# Substitutions in a minibinder for endoribonuclease YbeY

Our target was endoribonuclease YbeY, with this sequence: MSTEVSNESPVTVDEAEFAALARYVLDQLHVHPQAELSILFVDIPAMSDLHERWMDEPGPTDVLSFPMDELRPGRDDAPSGPGVLGDVVLCPEVAAEQARTAGHSTEEELLLLTTHGILHLLGFDHAEPDEEREMFDLQRKLLLTFLAGR

The starting minibinder was: MKTFEELAIEFTKIAAYLALRLGVKNTGKELIKQFRKYLKENGADDFYENFDEESEEEYKEIVKSYIKV

Predicted structure:
Amino acid sequence: MSTEVSNESPVTVDEAEFAALARYVLDQLHVHPQAELSILFVDIPAMSDLHERWMDEPGPTDVLSFPMDELRPGRDDAPSGPGVLGDVVLCPEVAAEQARTAGHSTEEELLLLTTHGILHLLGFDHAEPDEEREMFDLQRKLLLTFLAGR
Amino acid sequence: MKTFEELAIEFTKIAAYLALRLGVKNTGKELIKQFRKYLKENGADDFYENFDEESEEEYKEIVKSYIKV
């Protein structure tokens, strides 16, 4: 797995844990071990800039996903890739606010958002009710099993 | 012959890579101007010549649909 994690935000994050989460998610979805992924944590000004210029919306958001090769999940005997999945960009300061409102830790929120972003890079979406149920069920399963096995 | 949407997605992948991995900074307006140039450079003369306000809005909607929240 070729996962790069960088933190350009003012919030301390355990970068190794996010790399491990990414490896777990991609392995469970049968993505080729050589597939490339970038996870980037940014501050509010940087996320606001990305949100405005790419989404035409002011202010920050919690996560943005930038697909590249549009890879999809593979199978046990036929992994997807290799290739470049793309970038997941997160704003820990926004995640901290959401975590407080939701009643869980900033780390838990960031792990959830990272899993969410990776699923988007692999073609999952939540525009329709059936898609939403499938994506959120998978997201929850992956996160819970990752946490159970660490 | 590539469609307007295909060209917008191709351009967006390149521009996002430059922004995220190489630190290139462009405003949304600069990106639209560069996308129009991309159309000409890639042989899409009809899209380039007819590029108007509706083309800008179509480009923005395609980008919003491609980049996920």
């Amino acid at each position: 797995m070729s996962t790069e994690v960088s933190n350009e935000s003012p919030v301390t994050v355990d970068e190794a844990e996010f790399a491990a989460l990414a490896r777990y998610v991609l392995d469970q979805l049968h993505v080729h071990p050589q597939a490339e992924l970038s996870i980037l944590f940014v501050d509010i000004p940087a996320m606001s800039d990305l949100h405005e210029r790419w989404m035409d919306e002011p202010g920050p958001t919690d996560v943005l996903s930038f697909p590249m090769d549009e890879l999809r999940p593979g199978r046990d005997d036929a992994p997807s890739g290799p290739g470049v999945l793309g970038d997941v960009v997160l704003c820990p300061e926004v995640a901290a606010e959401q975590a407080r409102t939701a009643g869980h830790s900033t780390e838990e929120e960031l792990l959830l958002l990272t899993t969410h972003g990776i699923l988007h890079l692999l073609g999952f979406d939540h525009a329709e009710p059936d898609e939403e149920r499938e994506m959120f069920d998978l997201q929850r399963k992956l996160l819970l099993t990752f946490l159970a096995g660490r | 012959m590539k469609t307007f949407e295909e060209l917008a997605i191709e351009f967006t992948k390149i521009a996002a890579y430059l922004a995220l991995r190489l630190g290139v900074k462009n405003t949304g307006k600069e990106l639209i101007k560069q996308f129009r140039k991309y159309l000409k450079e890639n042989g899409a003369d009809d899209f380039y010549e007819n590029f108007d306000e509706e083309s800008e809005e179509e480009y923005k909607e395609i980008v919003k649909s491609y980049i996920k929240v």

Every structure and binding effect described here was computed, and none was measured.

## 1. Variant p.Asn26Tyr

We began with p.Asn26Tyr, and predicted binding was weaker than for the starting design, our first parent. Asn26 sat in a binder loop, where its backbone made a hydrogen bond to the target's Arg53. Tyrosine kept that bond, so the contacts did not explain the loss. The parent stayed as it was.

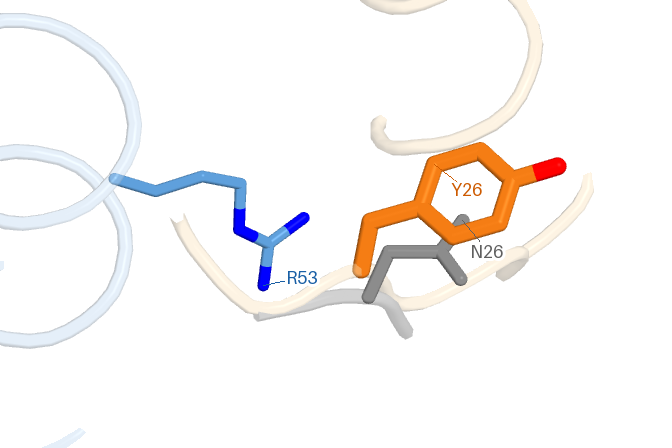
The p.Asn26Tyr substitution beside target Arg53, with the old side chain in gray, the new one in orange and the target in blue. In every panel, a dashed line is a polar contact in that particular model; some don't hold up in repeat predictions, and the text doesn't count them.

## 2. Variant p.Tyr66His

With p.Tyr66His, in the binder's fourth helix, the modelled interface improved. Tyrosine had hydrogen-bonded to the backbone of target Pro67 and rested against both that proline and target Glu70. Histidine kept both interactions with the proline but no longer leaned on the glutamate. Perhaps the smaller ring fitted more comfortably beside that acidic residue. This variant became the parent.

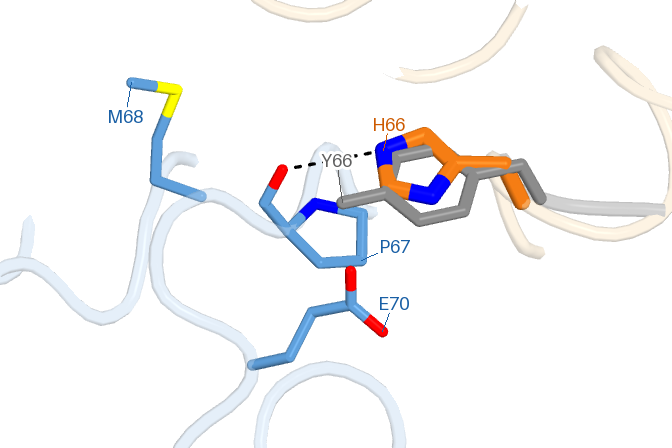
The p.Tyr66His substitution with target Pro67, Met68 and Glu70.

## 3. Variant p.Gly28Ser

Next came p.Gly28Ser, in the second helix, and computed binding was essentially unchanged. Glycine had only grazed the target's Arg53, and serine did the same. The added hydroxyl found no steady partner on the target, and the substitution was not kept.

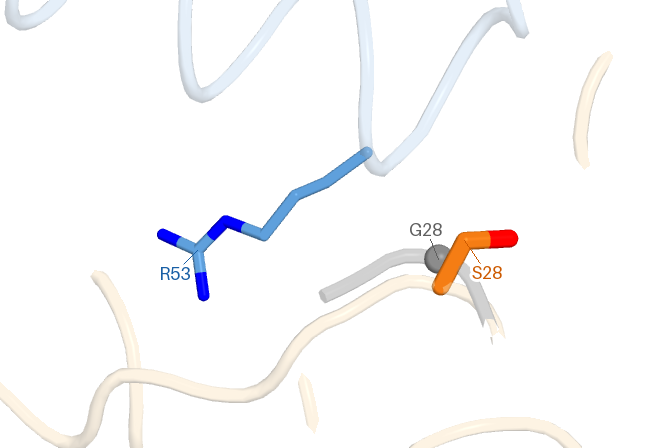
The p.Gly28Ser substitution near target Arg53.

## 4. Variant p.Ile62Val

The calculation was indifferent to p.Ile62Val, in the fourth helix. Neither isoleucine nor valine made a lasting contact with the target, so trimming one carbon presumably took nothing from the interface. The parent retained Ile62.

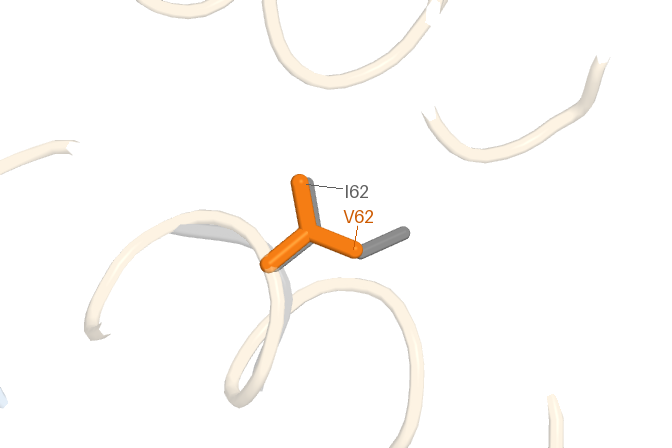
The p.Ile62Val substitution, with no target residue close enough to be drawn.

## 5. Variant p.Leu20Phe

In the first helix, p.Leu20Phe made the design less likely to bind, by the model. Leucine had nestled among target Leu50, Phe66, Asp87 and Val89, a largely hydrophobic patch, and phenylalanine met the same residues. Contacts even appeared elsewhere: binder Tyr17 reached target Met68, while binder Arg21 formed a salt bridge with target Glu36 and a hydrogen bond to the backbone of target Gly86.

Added contacts, then, were no guarantee of improvement. The larger, flat ring may have suited the patch less well, and leucine stayed.

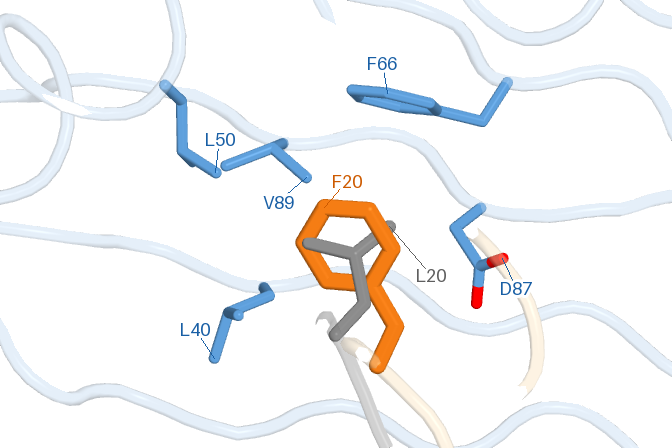
The p.Leu20Phe substitution among target Leu40, Leu50, Phe66, Asp87 and Val89.

## 6. Variant p.Arg21His

One residue along, p.Arg21His was favored by the calculation. Arginine had formed a salt bridge with target Asp87, whereas histidine hydrogen-bonded to that aspartate and lay against it. The backbone of binder Val24 also gained a hydrogen bond to target Arg53. A compact polar ring may have served this spot better than a long, flexible, charged chain. His21 joined His66 in the parent.

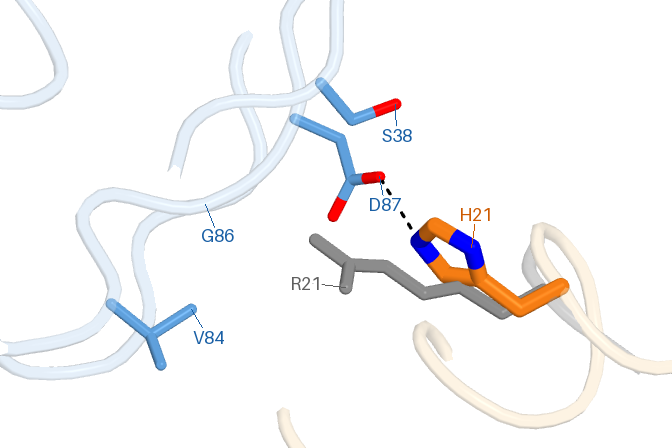
The p.Arg21His substitution with target Ser38, Val84, Gly86 and Asp87.

## 7. Variant p.His66Tyr

When p.His66Tyr put the original residue back in the fourth helix, computed binding went down. Tyrosine preserved the interactions with target Pro67 and once again pressed against target Glu70. We had now seen the same preference in both directions, with and without the binder's His21, and histidine remained at position 66.

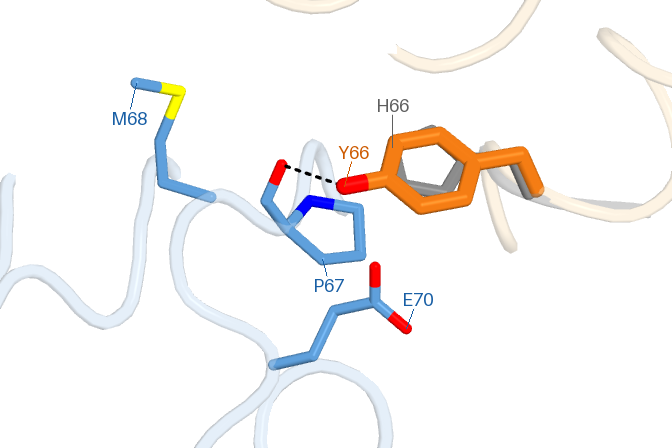
The p.His66Tyr substitution beside target Pro67, Met68 and Glu70.

## 8. Variant p.His66Asp

At the same position, p.His66Asp made predicted binding far weaker. Histidine had held target Pro67 through close contact and a hydrogen bond to its backbone. With aspartate, the binder could not be placed reliably, leaving us no new contacts to read. Repulsion from target Glu70 and loss of the ring were both plausible causes. Being smaller than tyrosine was evidently not enough, and His66 stayed.

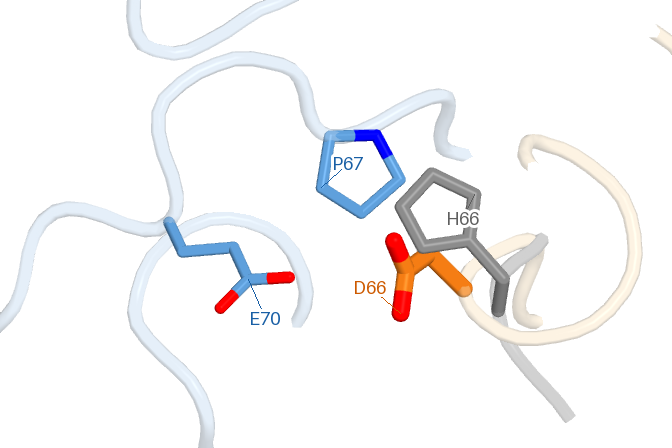
The p.His66Asp substitution with target Pro67 and Glu70.

## 9. Variant p.Leu31Val

The second-helix substitution p.Leu31Val left the design about as likely to bind as the parent, by the model. Valine, like leucine, lay against target Arg53 and Trp54, and binder Lys60 settled against target Asp56. The shorter hydrophobic side chain seemed adequate here, but it brought no advantage and was not carried forward.

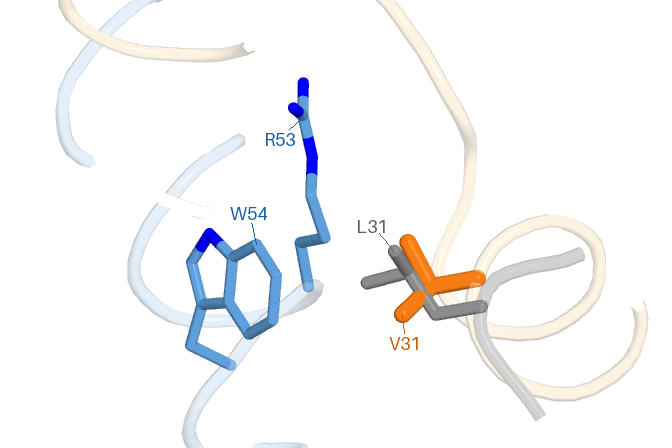
The p.Leu31Val substitution beside target Arg53 and Trp54.

## 10. Variant p.Ile9Tyr

With p.Ile9Tyr, in the first helix, the modelled interface deteriorated sharply. Isoleucine had only brushed target Glu70, and tyrosine found no steady contact at all. Farther along the helix, binder Leu20 lost touch with target Val89. The bulky ring may have disturbed how the helix sat, although such modest contact changes did not fully explain so large a loss. The parent kept Ile9.

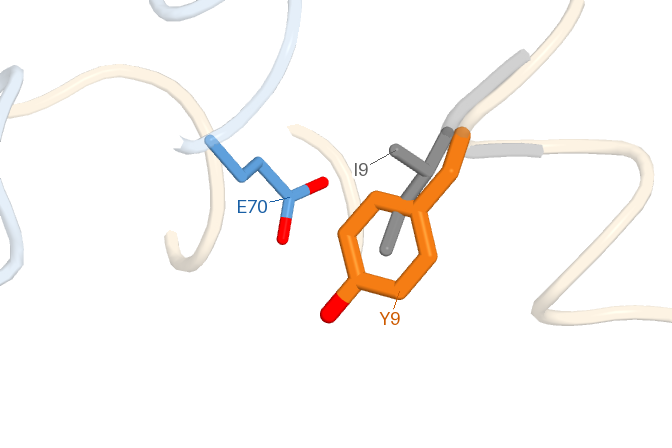
The p.Ile9Tyr substitution near target Glu70.

## 11. Variant p.Thr27Glu

The loop substitution p.Thr27Glu was strongly disfavored by the calculation. Threonine had made only a glancing contact with target Arg53, yet the glutamate variant yielded no trustworthy bound arrangement. That faint contact could not account for the result; possibly threonine helped shape the loop leading into the binder's second helix. The parent was unchanged.

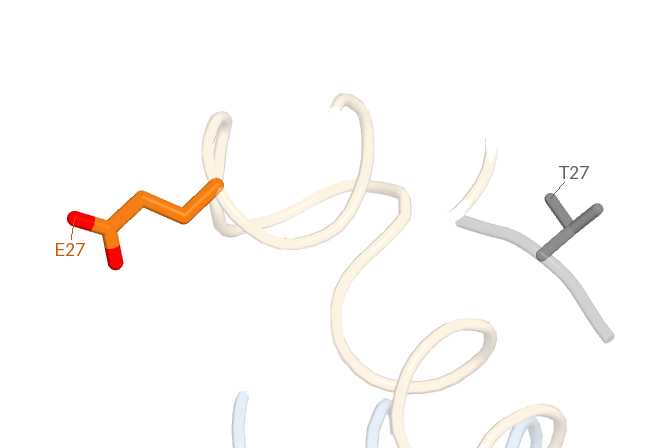
The p.Thr27Glu variant laid onto the parent's pose, with no target residue near enough to be drawn.

## 12. Variant p.Ala19Asp

Back in the first helix, p.Ala19Asp gave stronger predicted binding. Alanine had scarcely reached target Arg53 and Trp54. Aspartate engaged both, forming a salt bridge with the arginine and a hydrogen bond with the tryptophan. Nearby, binder Lys25 came to rest against that arginine, while binder Val24 and Asn26 lost their backbone hydrogen bonds to it.

A carboxylate beside a positive charge and an indole NH made good chemical sense, and probably outweighed those losses. Asp19 entered the parent alongside His21 and His66.

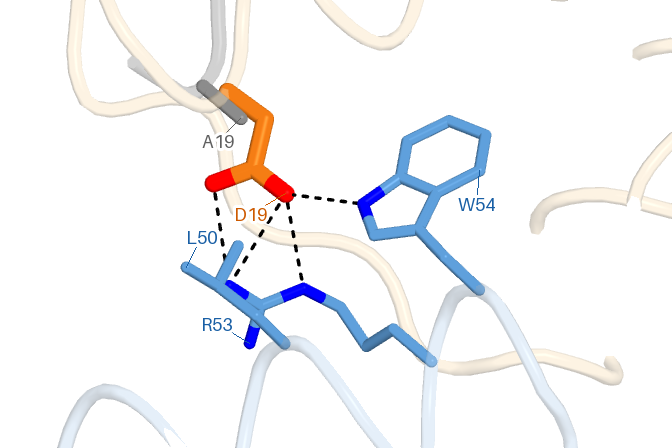
The p.Ala19Asp substitution with target Leu50, Arg53 and Trp54.

## 13. Variant p.Thr12Ile

Computed binding fell steeply with p.Thr12Ile, also in the first helix. Threonine had sat against target Trp54, but with isoleucine the model could not settle on a dependable complex. More hydrophobic surface beside a tryptophan was therefore not automatically helpful. The extra bulk or the missing hydroxyl may have been responsible, and Thr12 was retained.

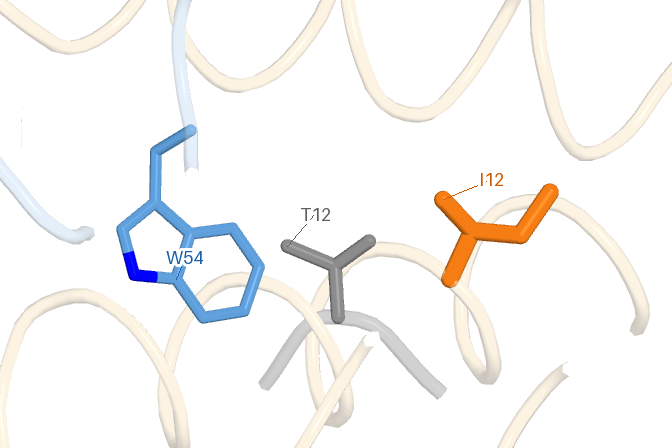
The p.Thr12Ile variant laid onto the parent's pose, beside target Trp54.

## 14. Variant p.Gly28Ser

The substitution p.Gly28Ser returned on the updated parent, and predicted binding held level. Where glycine had only skimmed target Arg53, serine this time made a hydrogen bond to target Asp56. Such a bond may do little more than replace bonds to water. Glycine stayed in the parent.

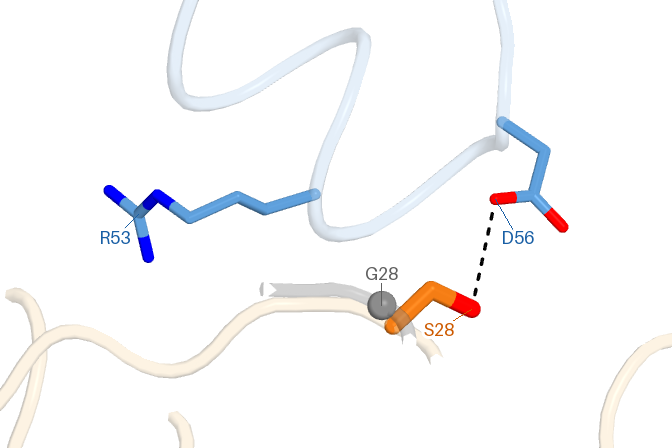
The p.Gly28Ser substitution with target Arg53 and Asp56.

## 15. Variant p.Val69Ile

At the binder's C-terminus, p.Val69Ile was neither favored nor disfavored by the calculation. Valine's backbone had hydrogen-bonded to target His116, His120 and His126. Isoleucine lost the bond to His126 but added nonpolar contact with target Met55 and Leu64, and binder Leu31 regained contact with target Arg53. The gains and the loss may have cancelled, and the parent kept valine.

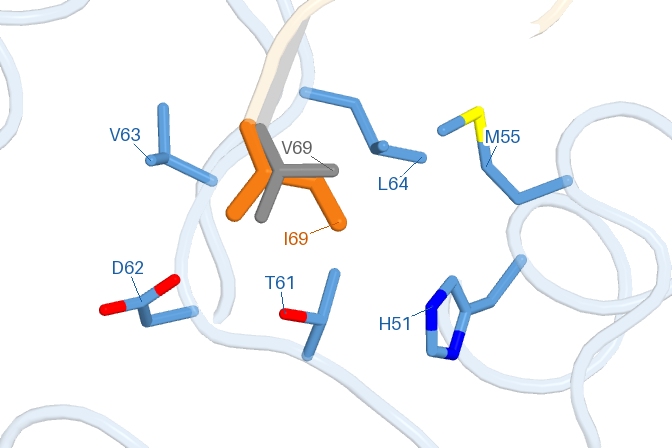
The p.Val69Ile substitution among target His51, Met55, Thr61, Asp62, Val63 and Leu64.

## 16. Variant p.Lys68Arg

Its neighbor in the tail changed with p.Lys68Arg, and computed binding hardly moved. Arginine reproduced what lysine had done: a backbone-to-backbone hydrogen bond with target Ser65, contact with target His120 and a salt bridge to target Asp125. Either long, positive side chain appeared to serve, and lysine remained.

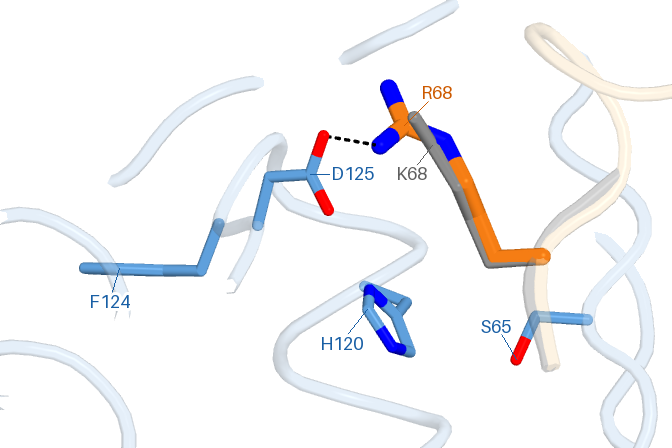
The p.Lys68Arg substitution with target Ser65, His120, Phe124 and Asp125.

## 17. Variant p.Asn26Tyr

We then met p.Asn26Tyr again, and the modelled interface was about as good as the parent's. By now the binder's Asn26 made only passing contact with target Arg53, as did its replacement. The substitution had been disfavored in the starting design, so its cost apparently depended on context, perhaps on how closely this residue engaged the arginine. It was not adopted.

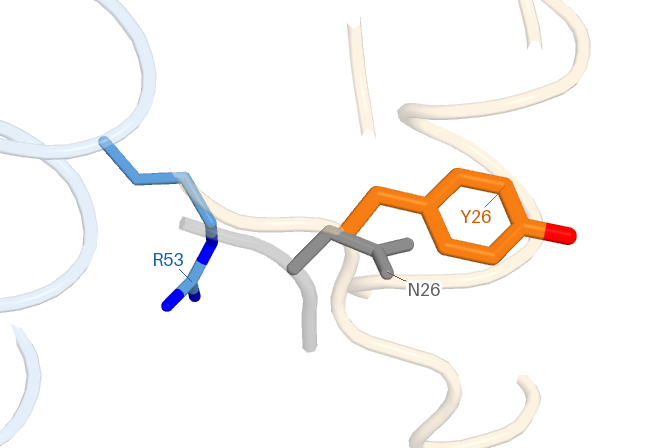
The p.Asn26Tyr substitution near target Arg53.

## 18. Variant p.Lys13Phe

By the model, p.Lys13Phe made the design much less likely to bind. From the first helix, lysine had stretched along target Met68 and Glu70, hydrogen-bonding to the methionine's backbone and forming a salt bridge with the glutamate. Phenylalanine kept only the nonpolar contact with the methionine. A new salt bridge between binder Lys25 and target Asp49 did not compensate. The charged tip of Lys13 was probably the critical loss, and the parent stood.

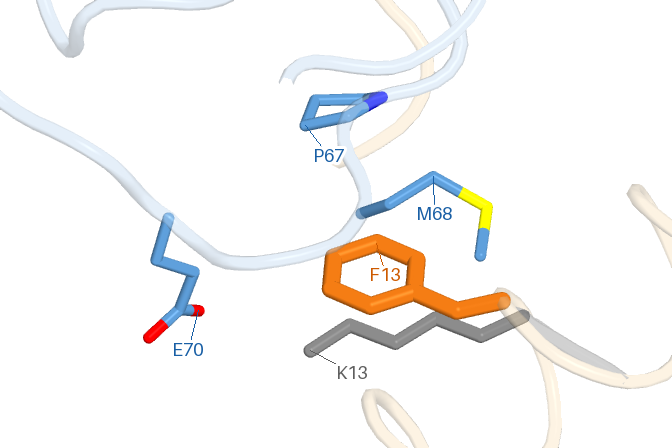
The p.Lys13Phe substitution beside target Pro67, Met68 and Glu70.

## 19. Variant p.Asp19Glu

With p.Asp19Glu, predicted binding was about the same as the parent's. Glutamate preserved the salt bridge to target Arg53 and the hydrogen bond to target Trp54, and its longer chain also lay against target Leu50 and Arg53. Around that arginine, binder Asn26 regained its backbone hydrogen bond and binder Leu31 its contact, while binder Lys25 lost touch. The carboxylate seemed to matter more than chain length, and aspartate stayed.

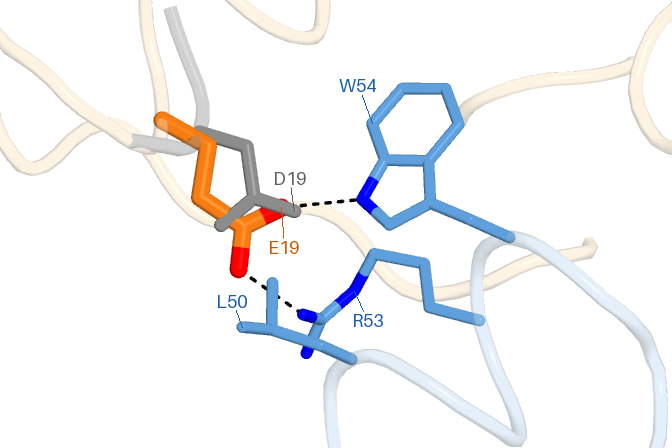
The p.Asp19Glu substitution with target Leu50, Arg53 and Trp54.

## The resulting design and what the predictions favored

The best design was p.Ala19Asp/p.Arg21His/p.Tyr66His, with a confidently modelled interface and far stronger predicted binding than the starting design.

Its sequence was: MKTFEELAIEFTKIAAYLDLHLGVKNTGKELIKQFRKYLKENGADDFYENFDEESEEEYKEIVKSHIKV

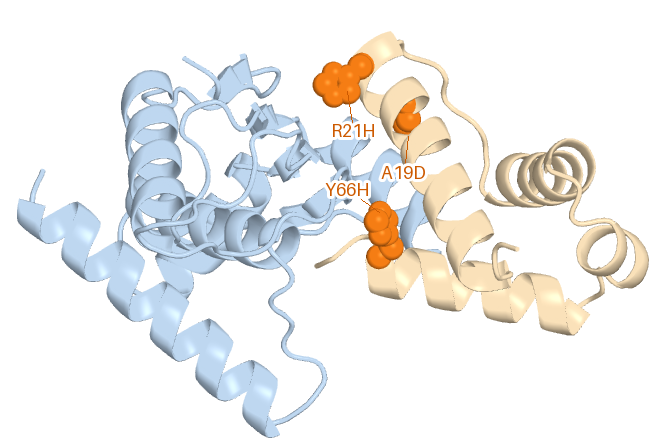
The whole final complex, with the target in pale blue, the binder in pale orange and the side chains of p.Ala19Asp/p.Arg21His/p.Tyr66His as orange spheres.

So what did YbeY want from a binder? In the predictions, the first helix, fourth helix and tail carried most of the interface. Binder Thr12, Ala15, Ala16, Leu31, Val63 and Ile67 gathered around target Trp54, while binder Leu20 covered the patch formed by target Leu50, Phe66 and Val89. Small or aliphatic side chains made up this core.

Around it, the calculation favored well-matched polar groups: an acid at binder position 19 for target Arg53 and Trp54, histidine at 21 for target Asp87, lysine at 13 for target Met68 and Glu70, and histidine at 66 for target Pro67. The tail contributed backbone hydrogen bonds, with either lysine or arginine at 68 pairing with target Asp125.

The predictions argued against phenylalanine at binder position 20 and tyrosine at 66, and much more strongly against aspartate at 66, phenylalanine at 13 and isoleucine at 12. They also strongly disfavored tyrosine at 9 and glutamate at 27, a warning against assuming that a position with little target contact was free to change.